Nanobody mutations at the surface of an ArsR family regulator

The target was a DNA-binding transcriptional regulator of the ArsR family, from Bacteroidota.

Target sequence: MIERRDVFQAIADPTRRMIIHKLSQGPLNITQIGEDFGISKQAVAKHIKILNECGLILMSQKGRQQVCEARLDQLDQVTDWVTESRKLWKNRFEKLETFLNNNKKQQL

Starting nanobody, numbered sequentially along the chain rather than by an antibody scheme: QVQLQESGGGLVQAGGSLRLSCAASGNTSSIYFMGWYRQAPGKEREFVAAIEKYGSASYADSVKGRFTISRDNAKNTVYLQMNSLKPEDTAVYYCASIGERYWGQGTQVTVSS

Folding the sequences together gives this model.
């Protein structure tokens, strides 16, 4: 089983986020991706390798062309982390509000 | 539906500057990537720059260091500041929502030597 690359590292790059966004609208081949972003085919191949290694895209051969499709189930890892982090942060804020409200009653 | 309208194009001497604007109207809250493409006569449309909703920008190699894309979400407007212009920057510049395939009508930029 191939060990997957870190999804957070893969999406940290703005170009890779744009590639994912375009692929969410439909499959593209590597040539189309390169033309859309004004970067070399070598640079596109590097970005695509990173996205494939973390499972955010699926590459398949369609005739002579490699076609990239978005497979964004792996973004659930990001969503879970964001949700838990915000939950913990909000819990601290609620405890502060309770403390401040109790102090207001004592001071009045 | 989203409508995109470019402005700010014109004729400028080589080495000069222009600032393009792209105003978005309609159902704009869902537009995450906005950008600029350009098309010179007899050439294919090419990517220039893009900006995310929250400000991260990407540039084509040919304009990096000379052009700056920015975004004012309160005005639903994206800007392209073009400095150190060259004759090869001459093109029709199109504003676009990347991925959603909304396009503006284009604004002409002509750089004379």
């Amino acid at each position: 089983m191939i060990e997957r690359r870190d999804v957070f590292q893969a999406i940290a790059d703005p170009t890779r986020r744009m590639i994912i966004h375009k692929l969410s609208q439909g499959p593209l081949n590597i040539t189309q991706i390169g033309e859309d972003f004004g970067i070399s085919k070598q640079a596109v191949a590097k970005h695509i390798k990173i996205l494939n290694e973390c499972g955010l895209i699926l590459m398949s051969q369609k005739g002579r062309q490699q076609v990239c499709e978005a497979r964004l189930d792996q973004l659930d890892q990001v969503t879970d982390w964001v949700t838990e982090s915000r939950k913990l942060w909000k819990n601290r804020f609620e405890k502060l509000e309770t403390f401040l409200n109790n102090n207001k009653k004592q001071q009045l | 539906q989203v409508q995109l309208q470019e402005s700010g194009g014109g004729l400028v001497q080589a080495g000069g500057s222009l600032r393009l604007s792209c105003a978005a109207s309609g159902n704009t809250s869902s537009i995450y990537f906005m950008g600029w493409y350009r098309q010179a006569p007899g050439k294919e449309r090419e990517f220039v720059a893009a900006i995310e909703k929250y400000g991260s920008a990407s540039y084509a190699d040919s304009v990096k260091g000379r052009f700056t894309i920015s975004r004012d979400n309160a005005k639903n407007t994206v800007y392209l500041q073009m400095n150190s212009l060259k004759p090869e920057d001459t093109a029709v510049y199109y504003c676009a929502s990347i991925g959603e395939r909304y396009w503006g009508q284009g604004t002409q930029v002509t750089v004379s030597s």

Nothing was measured; every structure and outcome described here is a computed prediction.

Round 1. The starting nanobody was the first template, the design to be mutated and compared against. Two mutations were made together: Ala50 to Trp in CDR2 and Gly99 to Gln in CDR3. Ala50 had rested on the target's Met18, while Gly99 had only grazed its His21 and Gln25. The predicted effect on binding was upward, and the pair became part of the template. Trp50 spread over the target's Pro14, Thr15, Met18 and Phe37 and hydrogen-bonded to the Phe37 backbone, while Gln99 hydrogen-bonded to His21. The pose shifted, bringing the binder's Tyr32 against His21 and its Arg101 into a salt bridge with Asp36. The binder's Glu44 moved away from the like-charged Glu35, its Phe47 left Asp36, and its Glu52 stopped packing on Arg17. A large ring plausibly suited this mostly nonpolar patch, but neither mutation could be credited alone.

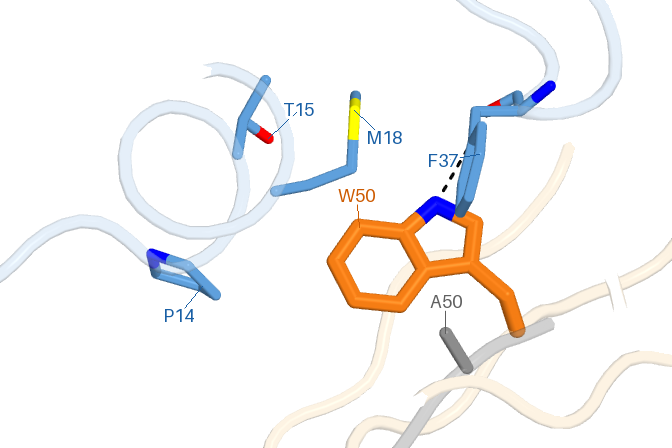
Ala50 to Trp beside the target's Pro14, Thr15, Met18 and Phe37, with the old side chain gray, the new one orange and target residues blue. These views use one predicted model apiece and draw its polar contacts as dashes; the description keeps to bonds found in a majority of the models.

Round 2. Ser58 to Thr altered a CDR2 residue that had no lasting contact with the target. The mutation left the nanobody a weaker predicted binder and was dropped. Thr58 brushed the target's Pro14, and the binder's Gln99 gained a backbone hydrogen bond with Gln25. These contacts did not explain the loss.

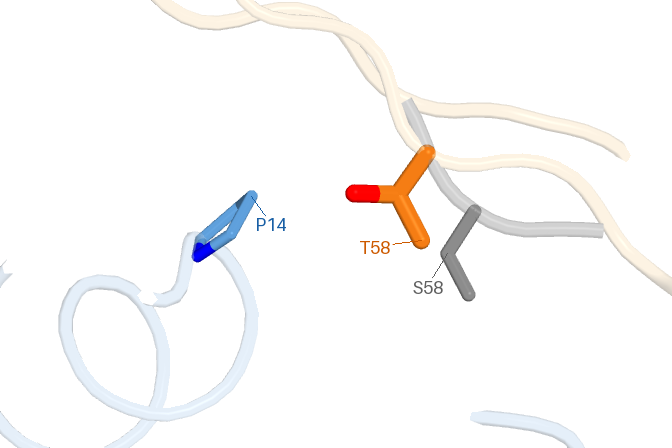
Ser58 to Thr, shown with the target's Pro14.

Round 3. Glu52 to Thr in CDR2 was combined with Arg101 to Asp in CDR3. The old residues had formed salt bridges with the target's Arg17 and Asp36, respectively. With both mutations installed, the nanobody was predicted to be a far inferior binder, and the template stood. No reliable pose emerged. One charge had been removed and the other reversed near an acidic target loop, and either could have been responsible.

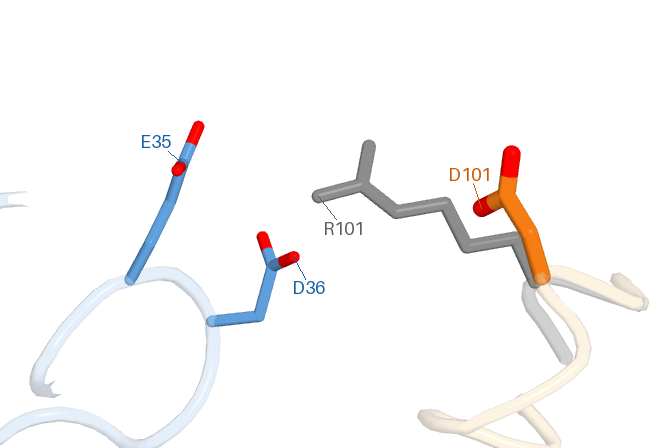
Arg101 to Asp near the target's Glu35 and Asp36, with the variant laid onto the template's pose.

Round 4. Phe33 to Tyr in CDR1 was paired with Arg101 to Tyr. Phe33 had packed against the target's Met18, His21 and Phe37, and Arg101 had paired with its Asp36. The mutations lowered the expected potency of binding relative to the template and were not kept. Tyr33 stayed on Met18 and His21, hydrogen-bonding to the backbone of the first and to the second, but lost Phe37. Tyr101 only skimmed Lys22 and Asp36. The new hydrogen bonds apparently did not repay the lost packing and salt bridge.

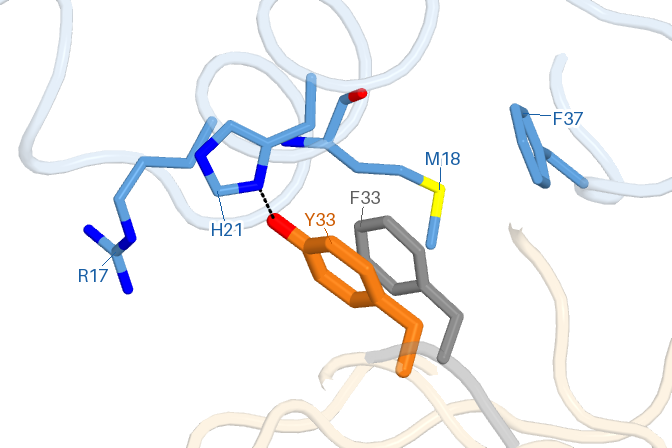
Phe33 to Tyr among the target's Arg17, Met18, His21 and Phe37.

Round 5. Glu52 to Asn replaced the binder's salt-bridge partner for the target's Arg17 with a shorter, neutral amide. Predicted binding moved sharply downward, and the template was retained. The model could not place the variant with confidence. As the only mutation, it suggested that negative charge mattered near Arg17, although the side chain's length had changed too.

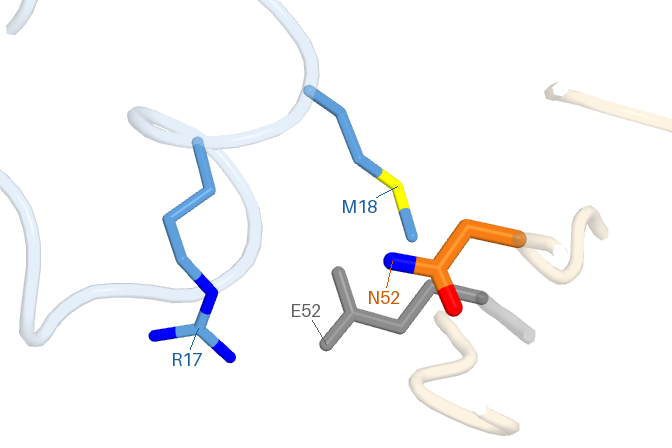
Glu52 to Asn beside the target's Arg17 and Met18.

Round 6. Tyr32 to Asp exchanged a CDR1 ring that lay against the target's His21 for a small acid. This left a weaker binder in the prediction, so Tyr32 stayed. Asp32 both packed on His21 and hydrogen-bonded to it, and the binder's Gln99 also settled against that histidine. The contacts gave no clear reason for the decline.

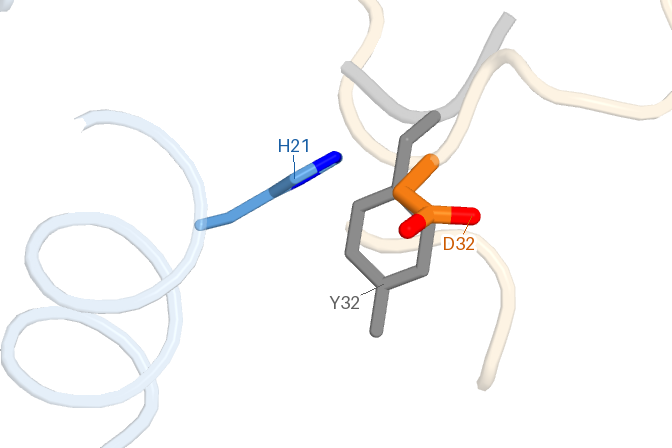
Tyr32 to Asp next to the target's His21.

Round 7. Phe33 to Ile put a branched aliphatic side chain in place of the ring that touched the target's Met18, His21 and Phe37. With Ile33 installed, the modelled binder proved far inferior and was discarded. It had no dependable pose. Isoleucine is also hydrophobic, so the site probably required the reach or flat face of the ring as well.

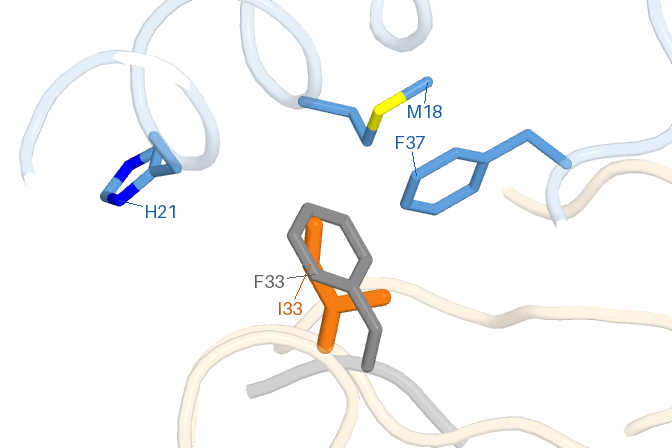
Phe33 to Ile, shown with the target's Met18, His21 and Phe37.

Round 8. Arg101 to His changed only the binder's partner in the salt bridge to the target's Asp36. The mutation rendered the nanobody less potent in predicted binding, and Arg101 was kept. His101 made just a glancing contact with the target's Gln25, while the binder's Gln99 packed on His21. Shorter and mostly uncharged at neutral pH, histidine was presumably a poor partner for the acidic loop.

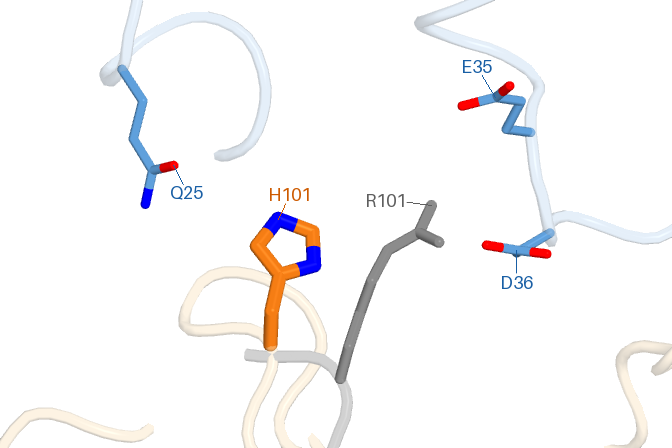
Arg101 to His with the target's Gln25, Glu35 and Asp36.

Round 9. Ile98 to Trp in CDR3 was made together with Arg101 to His. Ile98 had leaned on the target's Phe37, and Arg101 had bridged to its Asp36. The direction of predicted binding was steeply downward, and neither mutation was carried forward. In a shifted pose, Trp98 packed on the target's His21 and made a backbone hydrogen bond with Gln25. His101 had no stable contact, and the binder's Phe47 returned to Asp36. His101 alone had cost less, which suggested that Trp98 added to the loss, perhaps by being too bulky to sit beside Phe37.

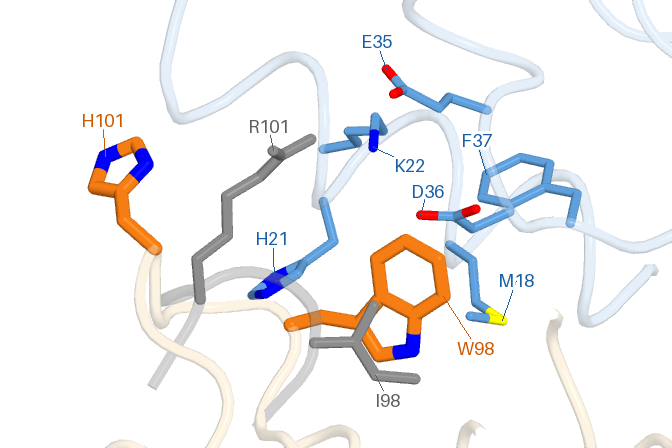
Ile98 to Trp and Arg101 to His with the target's Met18, His21, Lys22, Glu35, Asp36 and Phe37, the template being laid onto the variant's pose.

Round 10. Phe33 to Met placed a flexible chain where the ring had met the target's Met18, His21 and Phe37. It left the nanobody a much weaker predicted binder, and the template was unchanged. No trustworthy pose was found. Like isoleucine, methionine offered a nonpolar surface without a rigid aromatic face, strengthening the inference that shape mattered here.

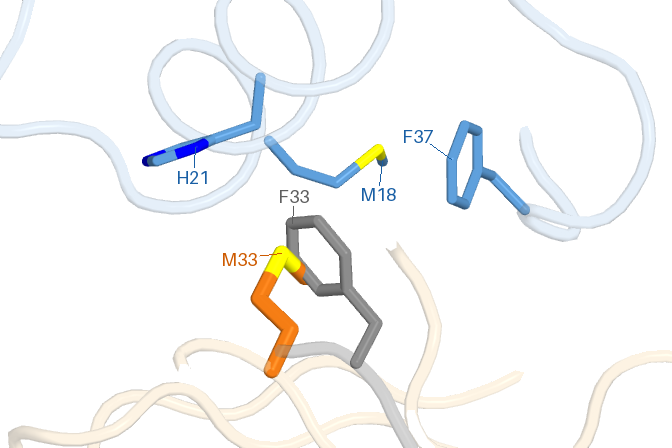
Phe33 to Met among the target's Met18, His21 and Phe37.

Round 11. Glu52 to Asp shortened the acid that formed a salt bridge with the target's Arg17. With Asp52 installed, the nanobody was predicted to be a superior binder, and it became the template. Asp52 held no persistent contact with the target, so the contacts did not account for the gain. Set beside the similarly sized Asn of round 5, it suggested that negative charge was useful here even without a direct salt bridge.

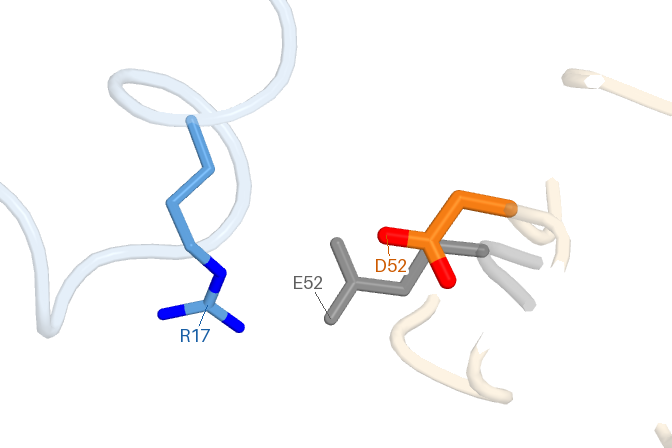
Glu52 to Asp, shown with the target's Arg17.

Round 12. Tyr32 to Asp was tried on the template that now carried Asp52, in which Tyr32 still lay against the target's His21. Expected binding potency was about equal to the template's, and the mutation was not adopted. Asp32 again packed on His21 and hydrogen-bonded to it. The contrast with round 6 suggested that the cost of this exchange depended on the rest of the binder.

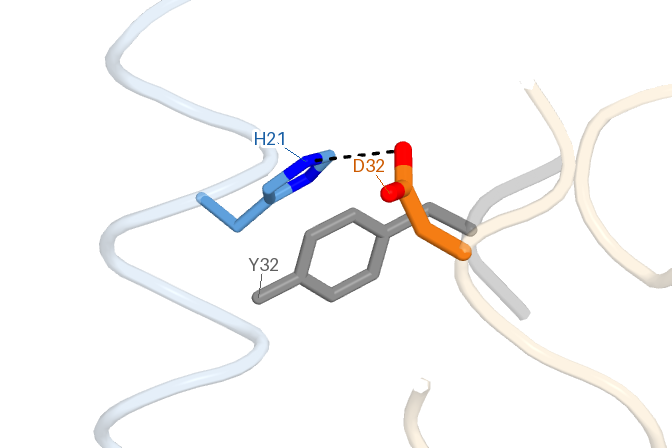
Tyr32 to Asp in the Asp52 template, beside the target's His21.

Round 13. Gln99 to Tyr and Arg101 to Tyr were introduced together in CDR3. In this template, Gln99 hydrogen-bonded to the target's Gln25, and Arg101 formed salt bridges with its Glu35 and Asp36. Predicted binding went far downward, and both mutations were dropped. The variant lacked a credible pose. Lost charge pairing and added bulk were both plausible causes, which this round could not separate.

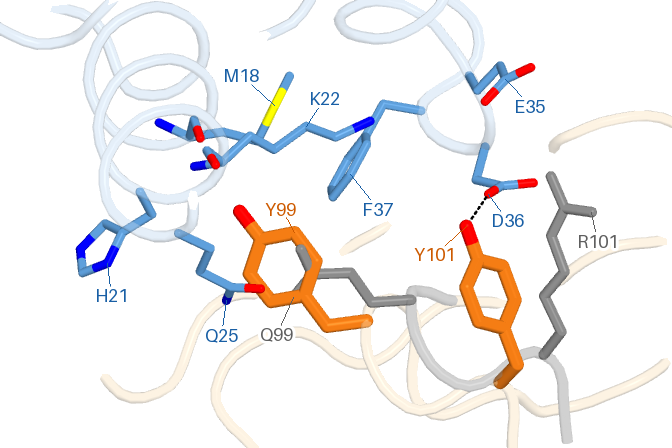
Gln99 to Tyr and Arg101 to Tyr with the target's Met18, His21, Lys22, Gln25, Glu35, Asp36 and Phe37.

Round 14. Ile98 to Tyr enlarged a residue that packed against the target's Asp36 and Phe37. The mutation left a far weaker binder by prediction, so Ile98 remained. The model settled on no convincing arrangement of the complex. Together with round 9, this implied that the position had little room for a large aromatic ring.

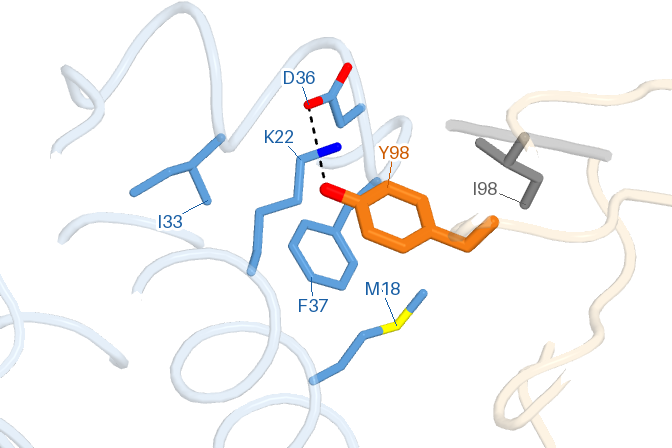
Ile98 to Tyr near the target's Met18, Lys22, Ile33, Asp36 and Phe37.

Round 15. Ser56 to Gly removed the side chain of a CDR2 residue that packed on the target's Pro14 and hydrogen-bonded to its Arg17. With Gly56 installed, the computed binder was superior, and it became the template. Gly56 touched Pro14 and Arg17 only lightly. Glycine may have eased crowding or freed the loop's backbone, but the contacts alone did not explain the improvement.

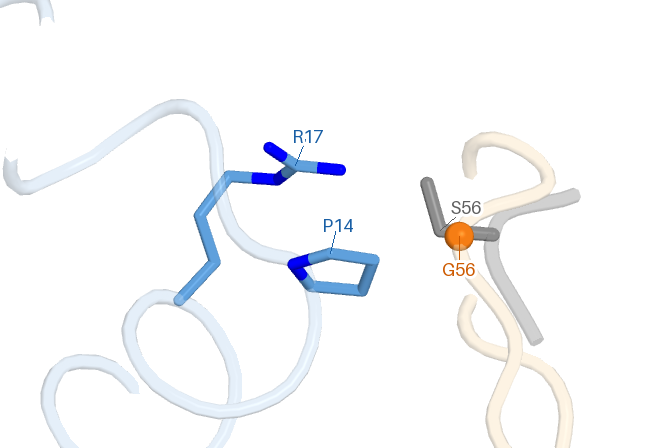
Ser56 to Gly beside the target's Pro14 and Arg17.

Round 16. Phe33 to Pro was combined with Gly56 to Ser. Phe33 had packed on the target's Met18, His21 and Phe37, while Gly56 had grazed its Pro14 and Arg17. The pair rendered the nanobody far less potent in predicted binding, and the template stood. No pose could be assigned with confidence. Ser56 had been compatible with a defined pose earlier, so proline, which removes the aromatic ring and constrains the backbone, was the likelier cause, though it was not tested alone.

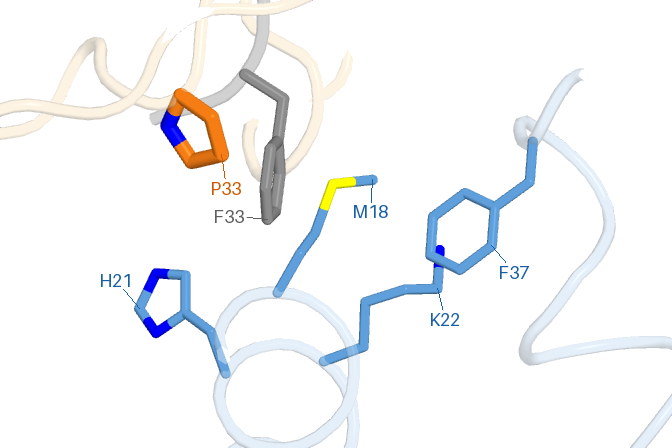
Phe33 to Pro with the target's Met18, His21, Lys22 and Phe37.

Round 17. Ser58 to Gly was paired with Arg101 to Tyr. Ser58 had just brushed the target's Thr15, and Arg101 had bridged to its Glu35 and Asp36. The predicted effect on binding was downward, and neither mutation was kept. Gly58 had no regular contact, while Tyr101 packed on Asp36 and hydrogen-bonded to it. A neutral hydrogen bond probably could not replace the charge pairing, although Gly58 may have contributed to the loss.

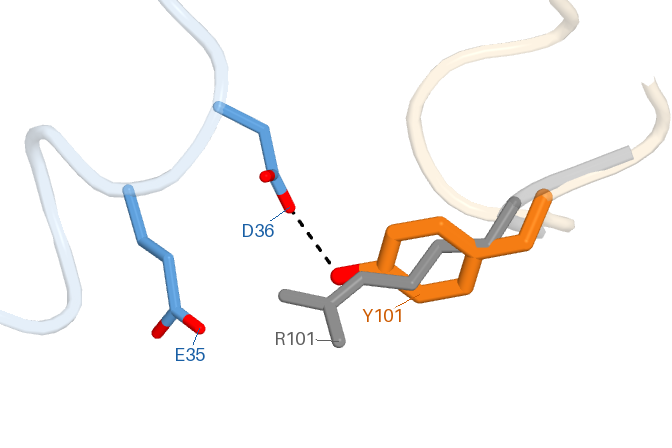
Arg101 to Tyr beside the target's Glu35 and Asp36.

The best design was the template from round 15, carrying Ala50 to Trp, Glu52 to Asp, Ser56 to Gly and Gly99 to Gln. It was predicted to bind far better than the starting nanobody, with a confidently modelled interface.

Final sequence: QVQLQESGGGLVQAGGSLRLSCAASGNTSSIYFMGWYRQAPGKEREFVAWIDKYGGASYADSVKGRFTISRDNAKNTVYLQMNSLKPEDTAVYYCASIQERYWGQGTQVTVSS

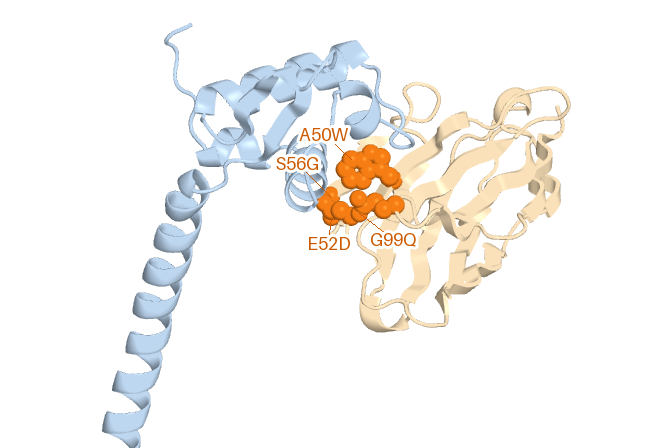
The whole final complex, with the target pale blue, the binder pale orange and the side chains that differ from the start as orange spheres.

The predictions favored a binder that covered the target's helical Pro14, Thr15, Met18 and His21, and its loop residue Phe37, with aromatic side chains. The binder's Phe33 and Trp50 formed this core, with a compact hydrophobic Ile98 against Asp36 and Phe37. In the framework, Phe47 packed on the target's Phe37 and Gly38, and Tyr37 hydrogen-bonded to the Asp36 backbone. The binder's Tyr32 lay on His21 but seemed less critical.

Around this core, the predictions favored a long, positive Arg101 facing the target's Glu35 and Asp36, and a polar Gln99, never tested alone, reaching Gln25. On the side near the target's Pro14 and Arg17, they preferred a short acid at binder position 52 and glycine at 56, with serine retained at 58. They disfavored nonaromatic residues at 33, large rings at 98, neutral residues at 52 and loss of the positive charge at 101. Extra hydrogen bonds were not by themselves a sign of stronger predicted binding.